# Mutating a nanobody against an HTH HARE-type domain

The target is an HTH HARE-type domain-containing protein, possibly a single domain of it.

Target sequence: MPKSPEPDKQSSKVTERINATALELLEKHPEGLRWSELTSMIMESNPTFHPKTVNGCIWKLINRYSDRVYKPSKGLFKLLKYK

Starting nanobody, numbered sequentially rather than by an antibody scheme: EVQVVESGGGLVQPGGSLRLSCAASGFTTSFSSIPLGWYRQAPGNQHERVAIIFTNGGTNYPDSVKGRFTISRDNAKNTGYLQMNSLKSEDTAVYYCAAIDVGNKFERYWGQGTQVTVSS

Predicted starting complex, target first:
Amino acid sequence: MPKSPEPDKQSSKVTERINATALELLEKHPEGLRWSELTSMIMESNPTFHPKTVNGCIWKLINRYSDRVYKPSKGLFKLLKYK
Amino acid sequence: EVQVVESGGGLVQPGGSLRLSCAASGFTTSFSSIPLGWYRQAPGNQHERVAIIFTNGGTNYPDSVKGRFTISRDNAKNTGYLQMNSLKSEDTAVYYCAAIDVGNKFERYWGQGTQVTVSS
Repeated sequence: MPKSPEPDKQSSKVTERINATALELLEKHPEGLRWSELTSMIMESNPTFHPKTVNGCIWKLINRYSDRVYKPSKGLFKLLKYK
Repeated sequence: EVQVVESGGGLVQPGGSLRLSCAASGFTTSFSSIPLGWYRQAPGNQHERVAIIFTNGGTNYPDSVKGRFTISRDNAKNTGYLQMNSLKSEDTAVYYCAAIDVGNKFERYWGQGTQVTVSS
């Protein structure tokens, strides 16, 4: 199994892309998206993402973007501007 | 240009069934590579997604419709479907099909909608 080159830089760029994709999805879905919908659509956008990395990014999403993202109910993510 | 056209709505009594159709065309990529979602909007409410089907065939539903609604697709016909069973008055809404272009920043391409009215 080939090793990933430059894993720290690659991981940082991958997580940045995942986070940006999650925010873009929430932008396009004013009604919000559930955890499984976010993760599935992110994987649809780039099947080479590792599912565990995608899950980790979504787990951190509220804390990382607390000024932009909230959960109006359990398991539902939404941008604050659509509140 | 991308076009999405819904059909199959109507008036039905509680407990009844309807099947909605979603014809899509004009994509630069294959229809089979595009997720489809069904949404509904009652007056004064935000759009609610009631079903989504991904390119691998996986589906997702909110609890409010799970077990009653089934999304499917026929890629050879560029058509999606929403089978709605055990309809309730709270299912009354305009239903929209959206094709989600993941390759174009998740742009959703909507039809004009089809009215579903559940009333005794």

Every structure and binding outcome here is a computational prediction, and none comes from an assay.

## 1. Phenylalanine 54 to tyrosine

In the binder's CDR2 loop, Phe54 rests against the target's Ser40, Met41 and Glu44. True or false: tyrosine here would outperform the starting sequence in binding?

Prediction: False, it would underperform, and the start remains the parent sequence. No reliable bound structure emerges, so we can only guess that the added hydroxyl is awkward to accommodate against this helix.

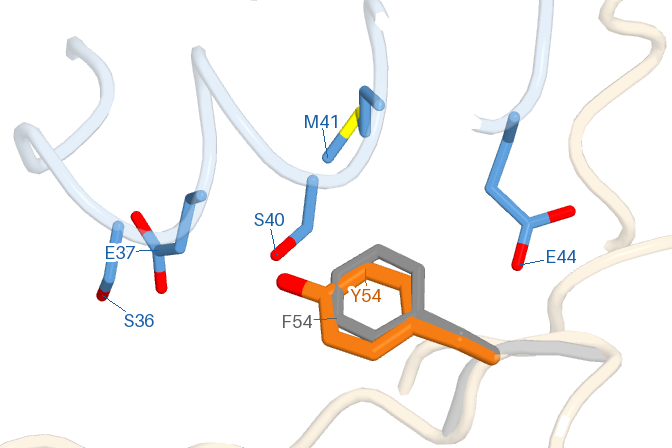
Phenylalanine 54 (gray) to tyrosine (orange), overlaid on the parent's pose, with target Ser36, Glu37, Ser40, Met41 and Glu44 in blue. Throughout, dashed lines are the polar contacts of just the one model drawn; only those that persist from model to model count as bonds in the text.

## 2. Phenylalanine 106 to glutamate

The binder's Phe106, in CDR3, nestles among target Thr21, Glu24, Leu25, Met41 and Ser45. What does glutamate here do to complex formation?

Prediction: Complex formation is expected to be strongly disfavored, and the parent sequence stays. The design cannot be placed on the target with confidence. A carboxylate probably suits neither the greasy Leu25 and Met41 nor the negative Glu24 of the target.

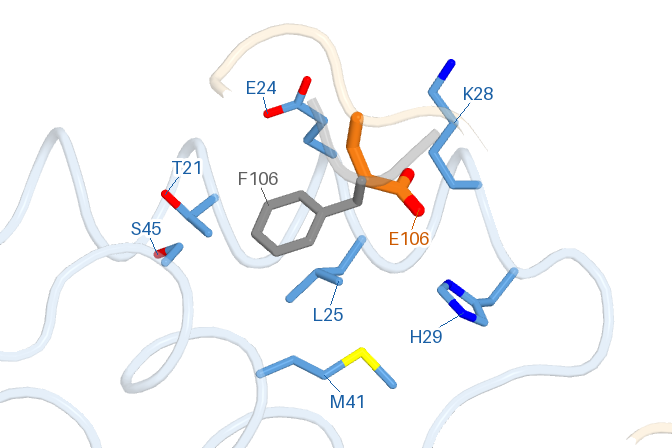
Phenylalanine 106 to glutamate, overlaid on the parent's pose, near target Thr21, Glu24, Leu25 and Met41.

## 3. Glutamate 107 to isoleucine and arginine 108 to tyrosine

In CDR3, Glu107 forms a salt bridge with target Lys28. Its neighbor Arg108 hydrogen-bonds to that lysine's backbone, leans on target His29 and pairs with target Glu31. How does replacing both look for binding?

Prediction: Poor; modelled binding deteriorates sharply, and neither mutation is kept. The binding geometry is uncertain. Losing complementary charges is a plausible cause, though we cannot apportion the blame.

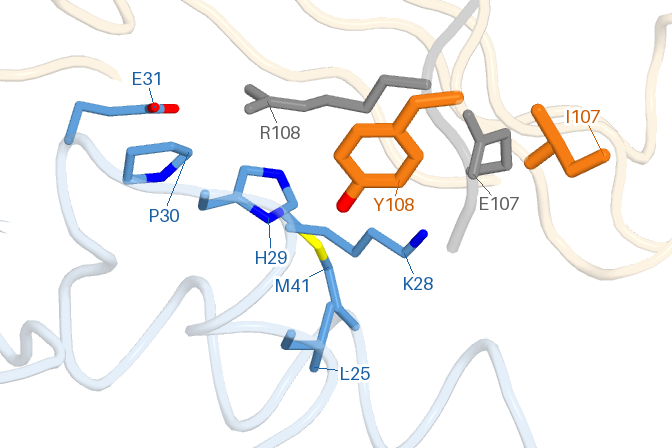
Glutamate 107 to isoleucine and arginine 108 to tyrosine, overlaid on the parent's pose, near target Lys28, His29 and Glu31.

## 4. Phenylalanine 54 to leucine and glycine 103 to lysine

Recall that the binder's Phe54 lies on target Ser40, Met41 and Glu44. Gly103, in CDR3, makes no lasting contact. True or false: this pair of mutations would outperform the parent sequence?

Prediction: True, by a wide margin, and this design becomes the parent sequence. Leu54 sits against target Glu37 and Ser40, while Lys103 hydrogen-bonds to the backbone of target Glu44. The binder's Ser33 and Tyr39 gain hydrogen bonds to target Glu44 and Glu31 respectively, and its Ile52 meets target Glu37. Its Arg49 loses a salt bridge to target Glu31, and its Thr55 a backbone hydrogen bond to target Glu44.

A smaller side chain may let the binder resettle, and lysine may suit the acidic surroundings, but neither earns the credit alone.

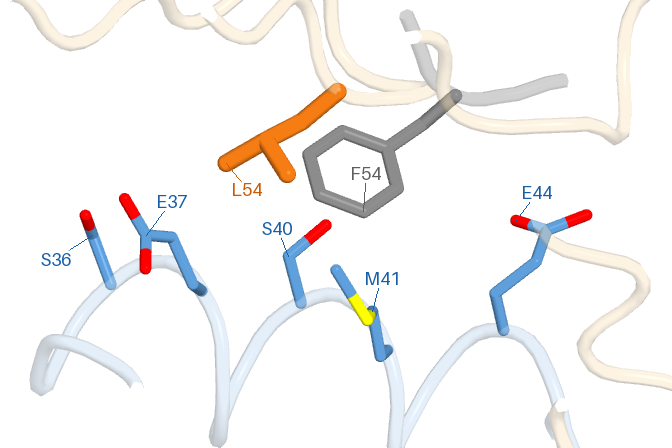
Phenylalanine 54 to leucine, with target Ser36, Glu37, Ser40, Met41 and Glu44.

## 5. Proline 35 to leucine

Pro35, in the binder's CDR1, touches target Met41. What outcome do you expect for complex formation with leucine?

Prediction: Complex formation is computed to be heavily disfavored, so proline stays. Leu35 reaches target Met41 and Glu44. Although the binder's Arg49 and Thr55 gain contacts, its Ser33 loses the hydrogen bond to target Glu44, and its Leu54 and Asn60 lose contacts with target Glu37. The extra bulk seems to shift the interface.

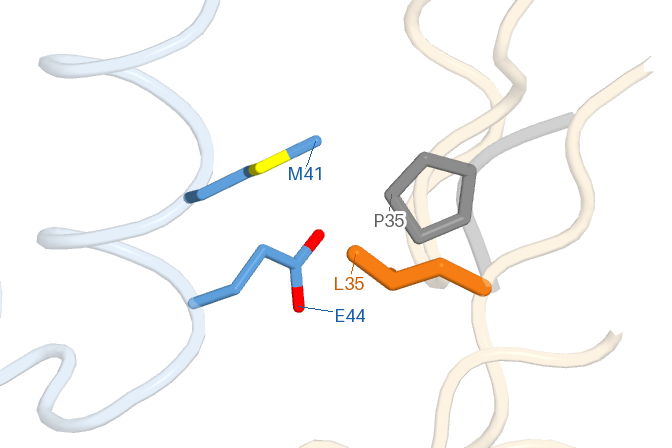
Proline 35 to leucine, with target Met41 and Glu44.

## 6. Tyrosine 61 to glutamine

Tyr61, in CDR2, has no persistent contact with the target. How does glutamine here look for binding?

Prediction: Poor; expected binding weakens, and tyrosine is retained. Gln61 does not engage the target either. The binder's Asn60 gains packing against target Glu37, while its Tyr39 loses the hydrogen bond to target Glu31. Direct contacts do not explain the result; perhaps tyrosine supports the nanobody's own shape.

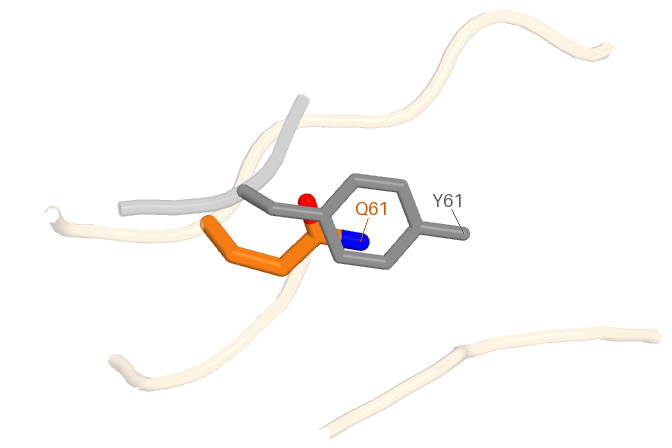
Tyrosine 61 to glutamine, with no target residue near enough to draw.

## 7. Phenylalanine 106 to leucine

The binder's Phe106 still spans target Thr21, Glu24, Leu25, Met41 and Ser45. True or false: the leucine design would bind better than the parent sequence?

Prediction: True, it is expected to bind better, and leucine is carried forward. Leu106 keeps target Thr21, Glu24 and Leu25 but gives up Met41 and Ser45. The binder's Asn60 now lies against target Arg34, and its Lys103 against target Glu44. Taken with the glutamate result, this suggests that the site needs a nonpolar group but not an aromatic ring.

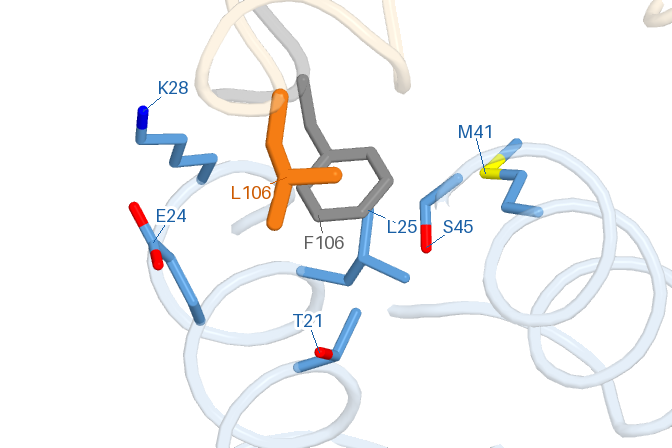
Phenylalanine 106 to leucine, with target Thr21, Glu24, Leu25, Met41 and Ser45.

## 8. Threonine 55 to serine and glutamate 107 to asparagine

Thr55, in CDR2, touches and hydrogen-bonds to target Glu44, while the binder's Glu107 pairs with target Lys28. What happens to complex formation when both change?

Prediction: Complex formation is modelled as favored, and both mutations join the parent sequence. Ser55 preserves threonine's contacts, Asn107 hydrogen-bonds to target Lys28, and the binder's Ile100 leaves target Met41. Smaller polar groups may fit more easily, but their separate effects are unknown.

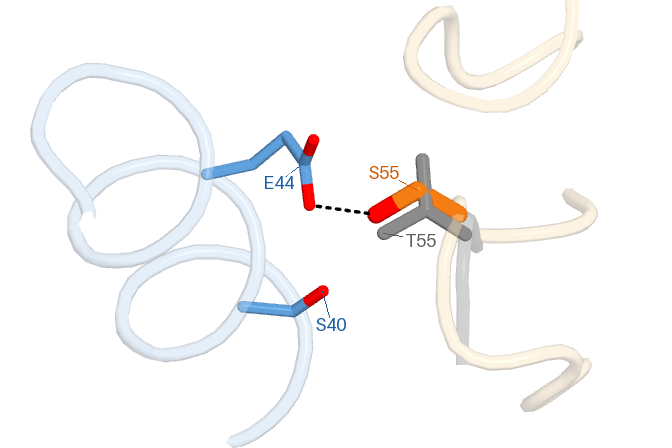
Threonine 55 to serine, with target Ser40 and Glu44.

## 9. Serine 55 to lysine

The binder's Ser55 lies against target Glu44 and hydrogen-bonds to it. How does a positive lysine look for binding?

Prediction: Very poor; computed binding falls steeply, so serine stays. Lys55 does form a salt bridge with target Glu44, and the binder's Arg49 regains its bridge to target Glu31. However, the binder's Lys103 loses its hold on target Glu44. The lysines may be competing for the same partner.

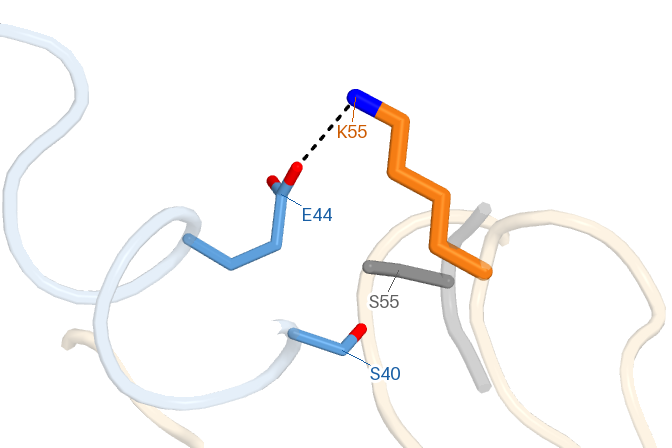
Serine 55 to lysine, with target Ser40 and Glu44.

## 10. Leucine 54 to arginine and isoleucine 100 to leucine

The binder's Leu54 contacts target Glu37 and Ser40, and Ile100 in CDR3 rests on target His29. True or false: this design would outperform the parent sequence?

Prediction: False, it would fall far short, and it is set aside. There is no dependable model of the complex. Arginine may be too long for its site despite the nearby acid, but the altered branching at position 100 could also matter.

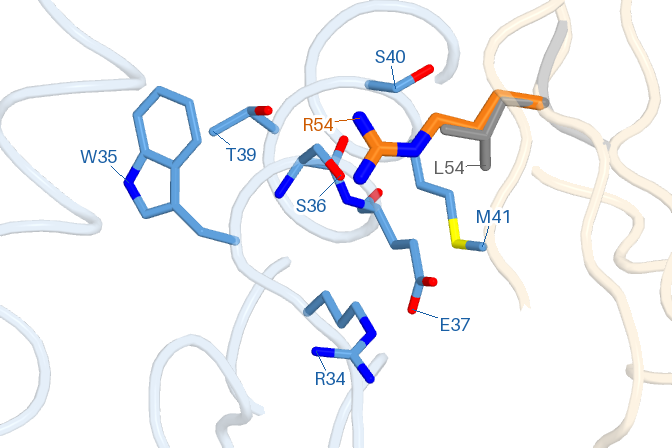
Leucine 54 to arginine, overlaid on the parent's pose, near target Arg34, Ser36, Glu37 and Ser40.

## 11. Proline 35 to glutamate and lysine 105 to tyrosine

The binder's Pro35 sits on target Met41, and Lys105 in CDR3 hydrogen-bonds through its backbone to target Lys28. What do these mutations do to complex formation?

Prediction: Complex formation is expected to be greatly disfavored, and the parent sequence stands. With no trustworthy pose, we can only suspect the charge beside methionine, the loss of lysine, or both.

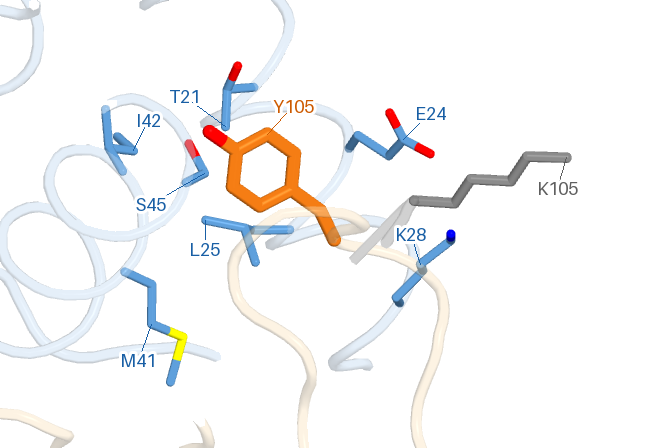
Lysine 105 to tyrosine, overlaid on the parent's pose, near target Thr21, Glu24, Leu25 and Lys28.

## 12. Isoleucine 100 to aspartate

The binder's Ile100 presses against target His29. How does a short, acidic side chain look for binding here?

Prediction: Promising; modelled binding improves, and this becomes the parent sequence. Asp100 hydrogen-bonds to target His29, and the backbone of binder Leu106 gains a bond to target Lys28. The binder's Asn60 lets go of target Arg34 and Ser36, and its Lys103 of the target's Glu44 backbone. Histidine can donate a hydrogen bond, which probably makes a carboxylate a better partner than a hydrocarbon.

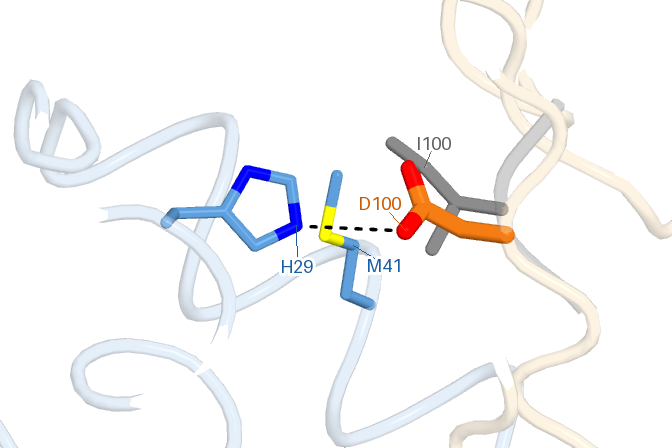
Isoleucine 100 to aspartate, with target His29 and Met41.

## 13. Serine 33 to glutamine and proline 35 to aspartate

In CDR1, Ser33 touches and hydrogen-bonds to target Glu44, and Pro35 meets target Met41. True or false: changing both would beat the parent sequence?

Prediction: False, it would underperform badly, and both mutations are dropped. No convincing complex is obtained. Every replacement of Pro35 so far fares poorly, which points to that position, though glutamine may also crowd target Glu44.

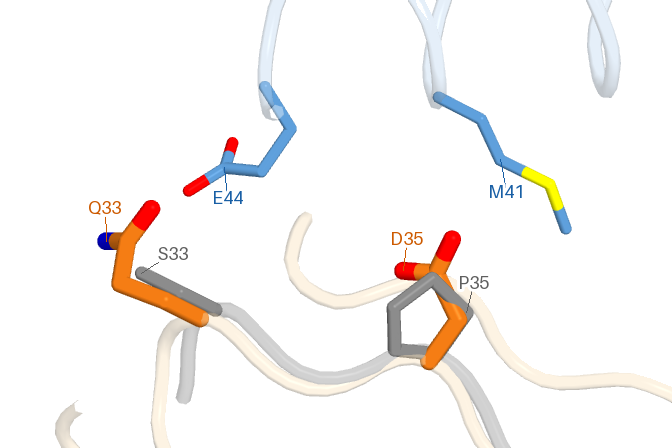
Serine 33 to glutamine and proline 35 to aspartate, overlaid on the parent's pose, near target Met41 and Glu44.

## 14. Aspartate 100 to asparagine and lysine 105 to proline

The binder's Asp100 hydrogen-bonds to target His29, and its Lys105 backbone to target Lys28. What is your forecast for complex formation?

Prediction: Complex formation is computed to be strongly disfavored, leaving the parent sequence unchanged. The new contacts cannot be assigned reliably. Proline may distort CDR3, and neutral asparagine may hold the histidine less well; either could contribute.

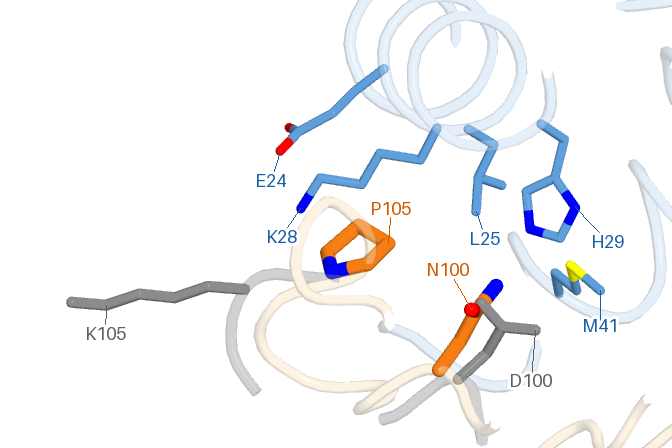
Aspartate 100 to asparagine and lysine 105 to proline, overlaid on the parent's pose, near target Glu24, Lys28 and His29.

## 15. Aspartate 100 to threonine and valine 102 to proline

In CDR3, Asp100 bonds to target His29, while Val102 fits against target Met41, Glu44 and Ser45. How does this pair of mutations look for binding?

Prediction: Poor; expected binding deteriorates greatly, and neither is adopted. The design finds no well-defined position on the target. It alters both a polar contact and a nonpolar one, so this result alone cannot identify the cause.

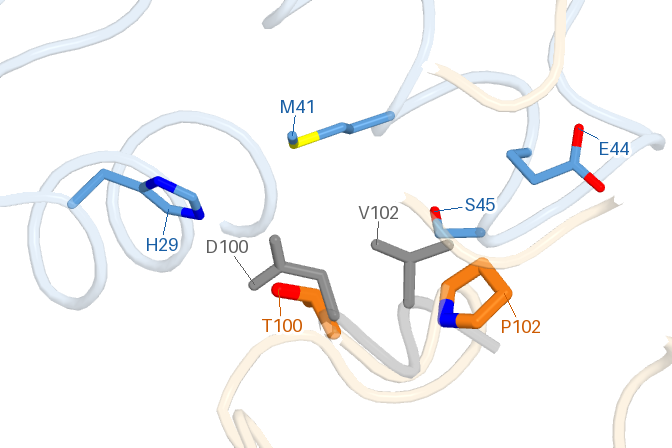
Aspartate 100 to threonine and valine 102 to proline, overlaid on the parent's pose, near target His29, Met41, Glu44 and Ser45.

## 16. Leucine 106 to histidine

The binder's Leu106 lies on target Thr21, Glu24 and Leu25, with its backbone bonded to target Lys28. True or false: histidine would outperform leucine?

Prediction: False, it would do far worse, so leucine remains. His106 retains only target Thr21 and Leu25. As with glutamate, a polar side chain appears ill suited to a site that accepts phenylalanine and prefers leucine.

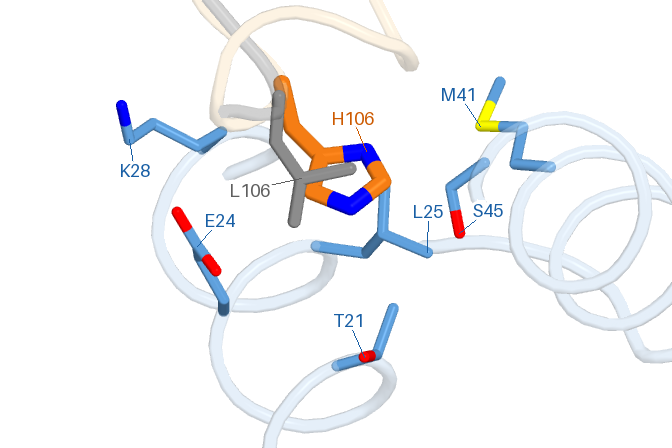
Leucine 106 to histidine, with target Thr21, Glu24, Leu25 and Lys28.

## 17. Valine 102 to proline

The binder's Val102 contacts target Met41, Glu44 and Ser45. What does proline do to complex formation when the binder keeps Asp100?

Prediction: Complex formation is modelled as strongly disfavored, and valine stays. Again the bound arrangement is unresolved. Proline alone is enough for a large loss, perhaps by bending the loop or spoiling valine's packing, so design 15 tells us little about threonine at position 100.

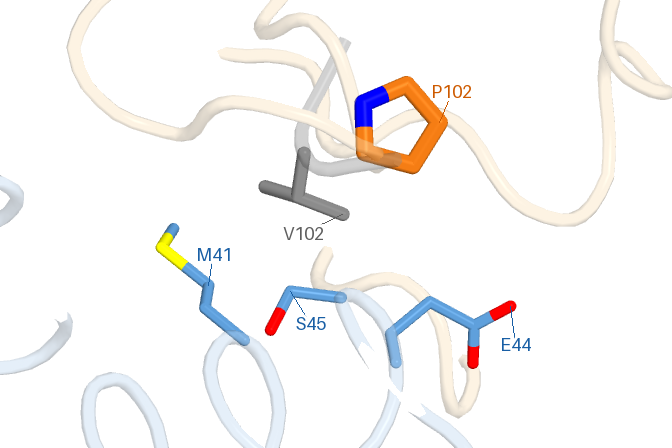
Valine 102 to proline, overlaid on the parent's pose, near target Met41, Glu44 and Ser45.

## 18. Isoleucine 52 to leucine and asparagine 107 to aspartate

Ile52, in CDR2, rests on target Glu37, and the binder's Asn107 now only grazes target Lys28. How do these mutations look for binding?

Prediction: Poor; computed binding declines, and the parent sequence is kept. Leu52 reaches target Met41 as well as Glu37, while Asp107 still only brushes the lysine. The binder's Arg49, Leu54 and Asn60 gain contacts with target Glu31, Met41 and Arg34 respectively. These added contacts leave the decline unexplained.

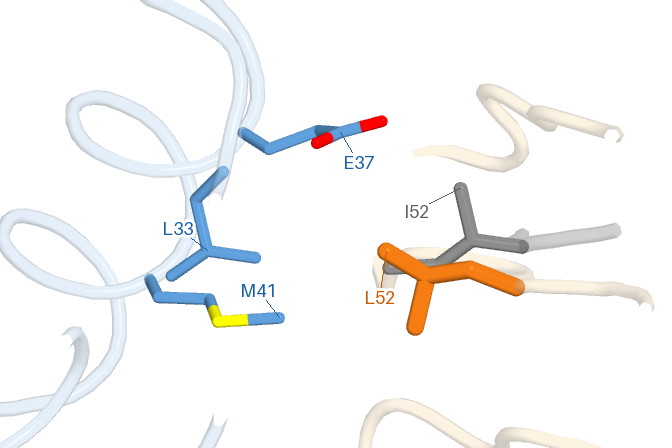
Isoleucine 52 to leucine, with target Leu33, Glu37 and Met41.

## What does this target want from a binder?

Design 12 is the best overall, with a confidently modelled interface and predicted binding far better than the start. It carries Leu54, Ser55, Asp100, Lys103, Leu106 and Asn107.

Final sequence: EVQVVESGGGLVQPGGSLRLSCAASGFTTSFSSIPLGWYRQAPGNQHERVAIILSNGGTNYPDSVKGRFTISRDNAKNTGYLQMNSLKSEDTAVYYCAADDVKNKLNRYWGQGTQVTVSS

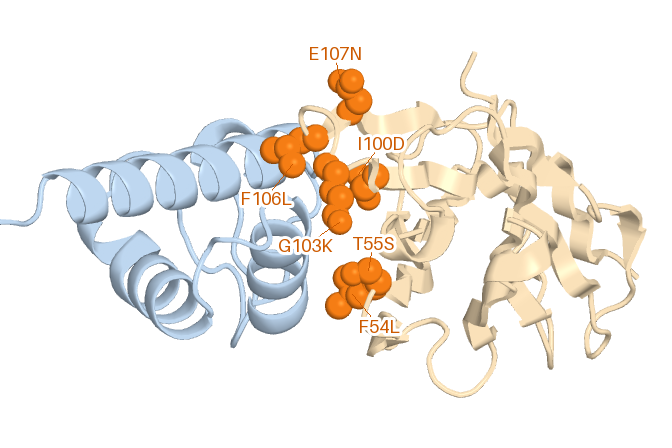
The whole final complex, with the target pale blue, the binder pale orange and the side chains that differ from the start as orange spheres.

The predictions favor compact nonpolar side chains against the target's helices. The binder's Leu106 covers target Thr21, Glu24 and Leu25, its Val102 and Pro35 meet target Met41, and its Ile52 and Leu54 lie along target Glu37.

Around these, they favor well-placed polar partners: the binder's Asp100 for target His29, and its small Ser33 and Ser55 together with Lys103 for target Glu44. Framework residues Tyr39 and Arg49 engage target Glu31 and Glu37 respectively, while the binder's Arg108 and its backbone at 105 and 106 hold target Lys28. Among the adopted mutations, only Leu106 and Asp100 show their benefit in isolation.

The predictions argue against glutamate or histidine at binder position 106, proline at 102, lysine at 55, tyrosine at 54 and replacing Pro35 or the charged pair at 107 and 108 together. They also favor keeping Tyr61, although it makes no steady contact. An added salt bridge or a wider footprint is no guarantee of better predicted binding.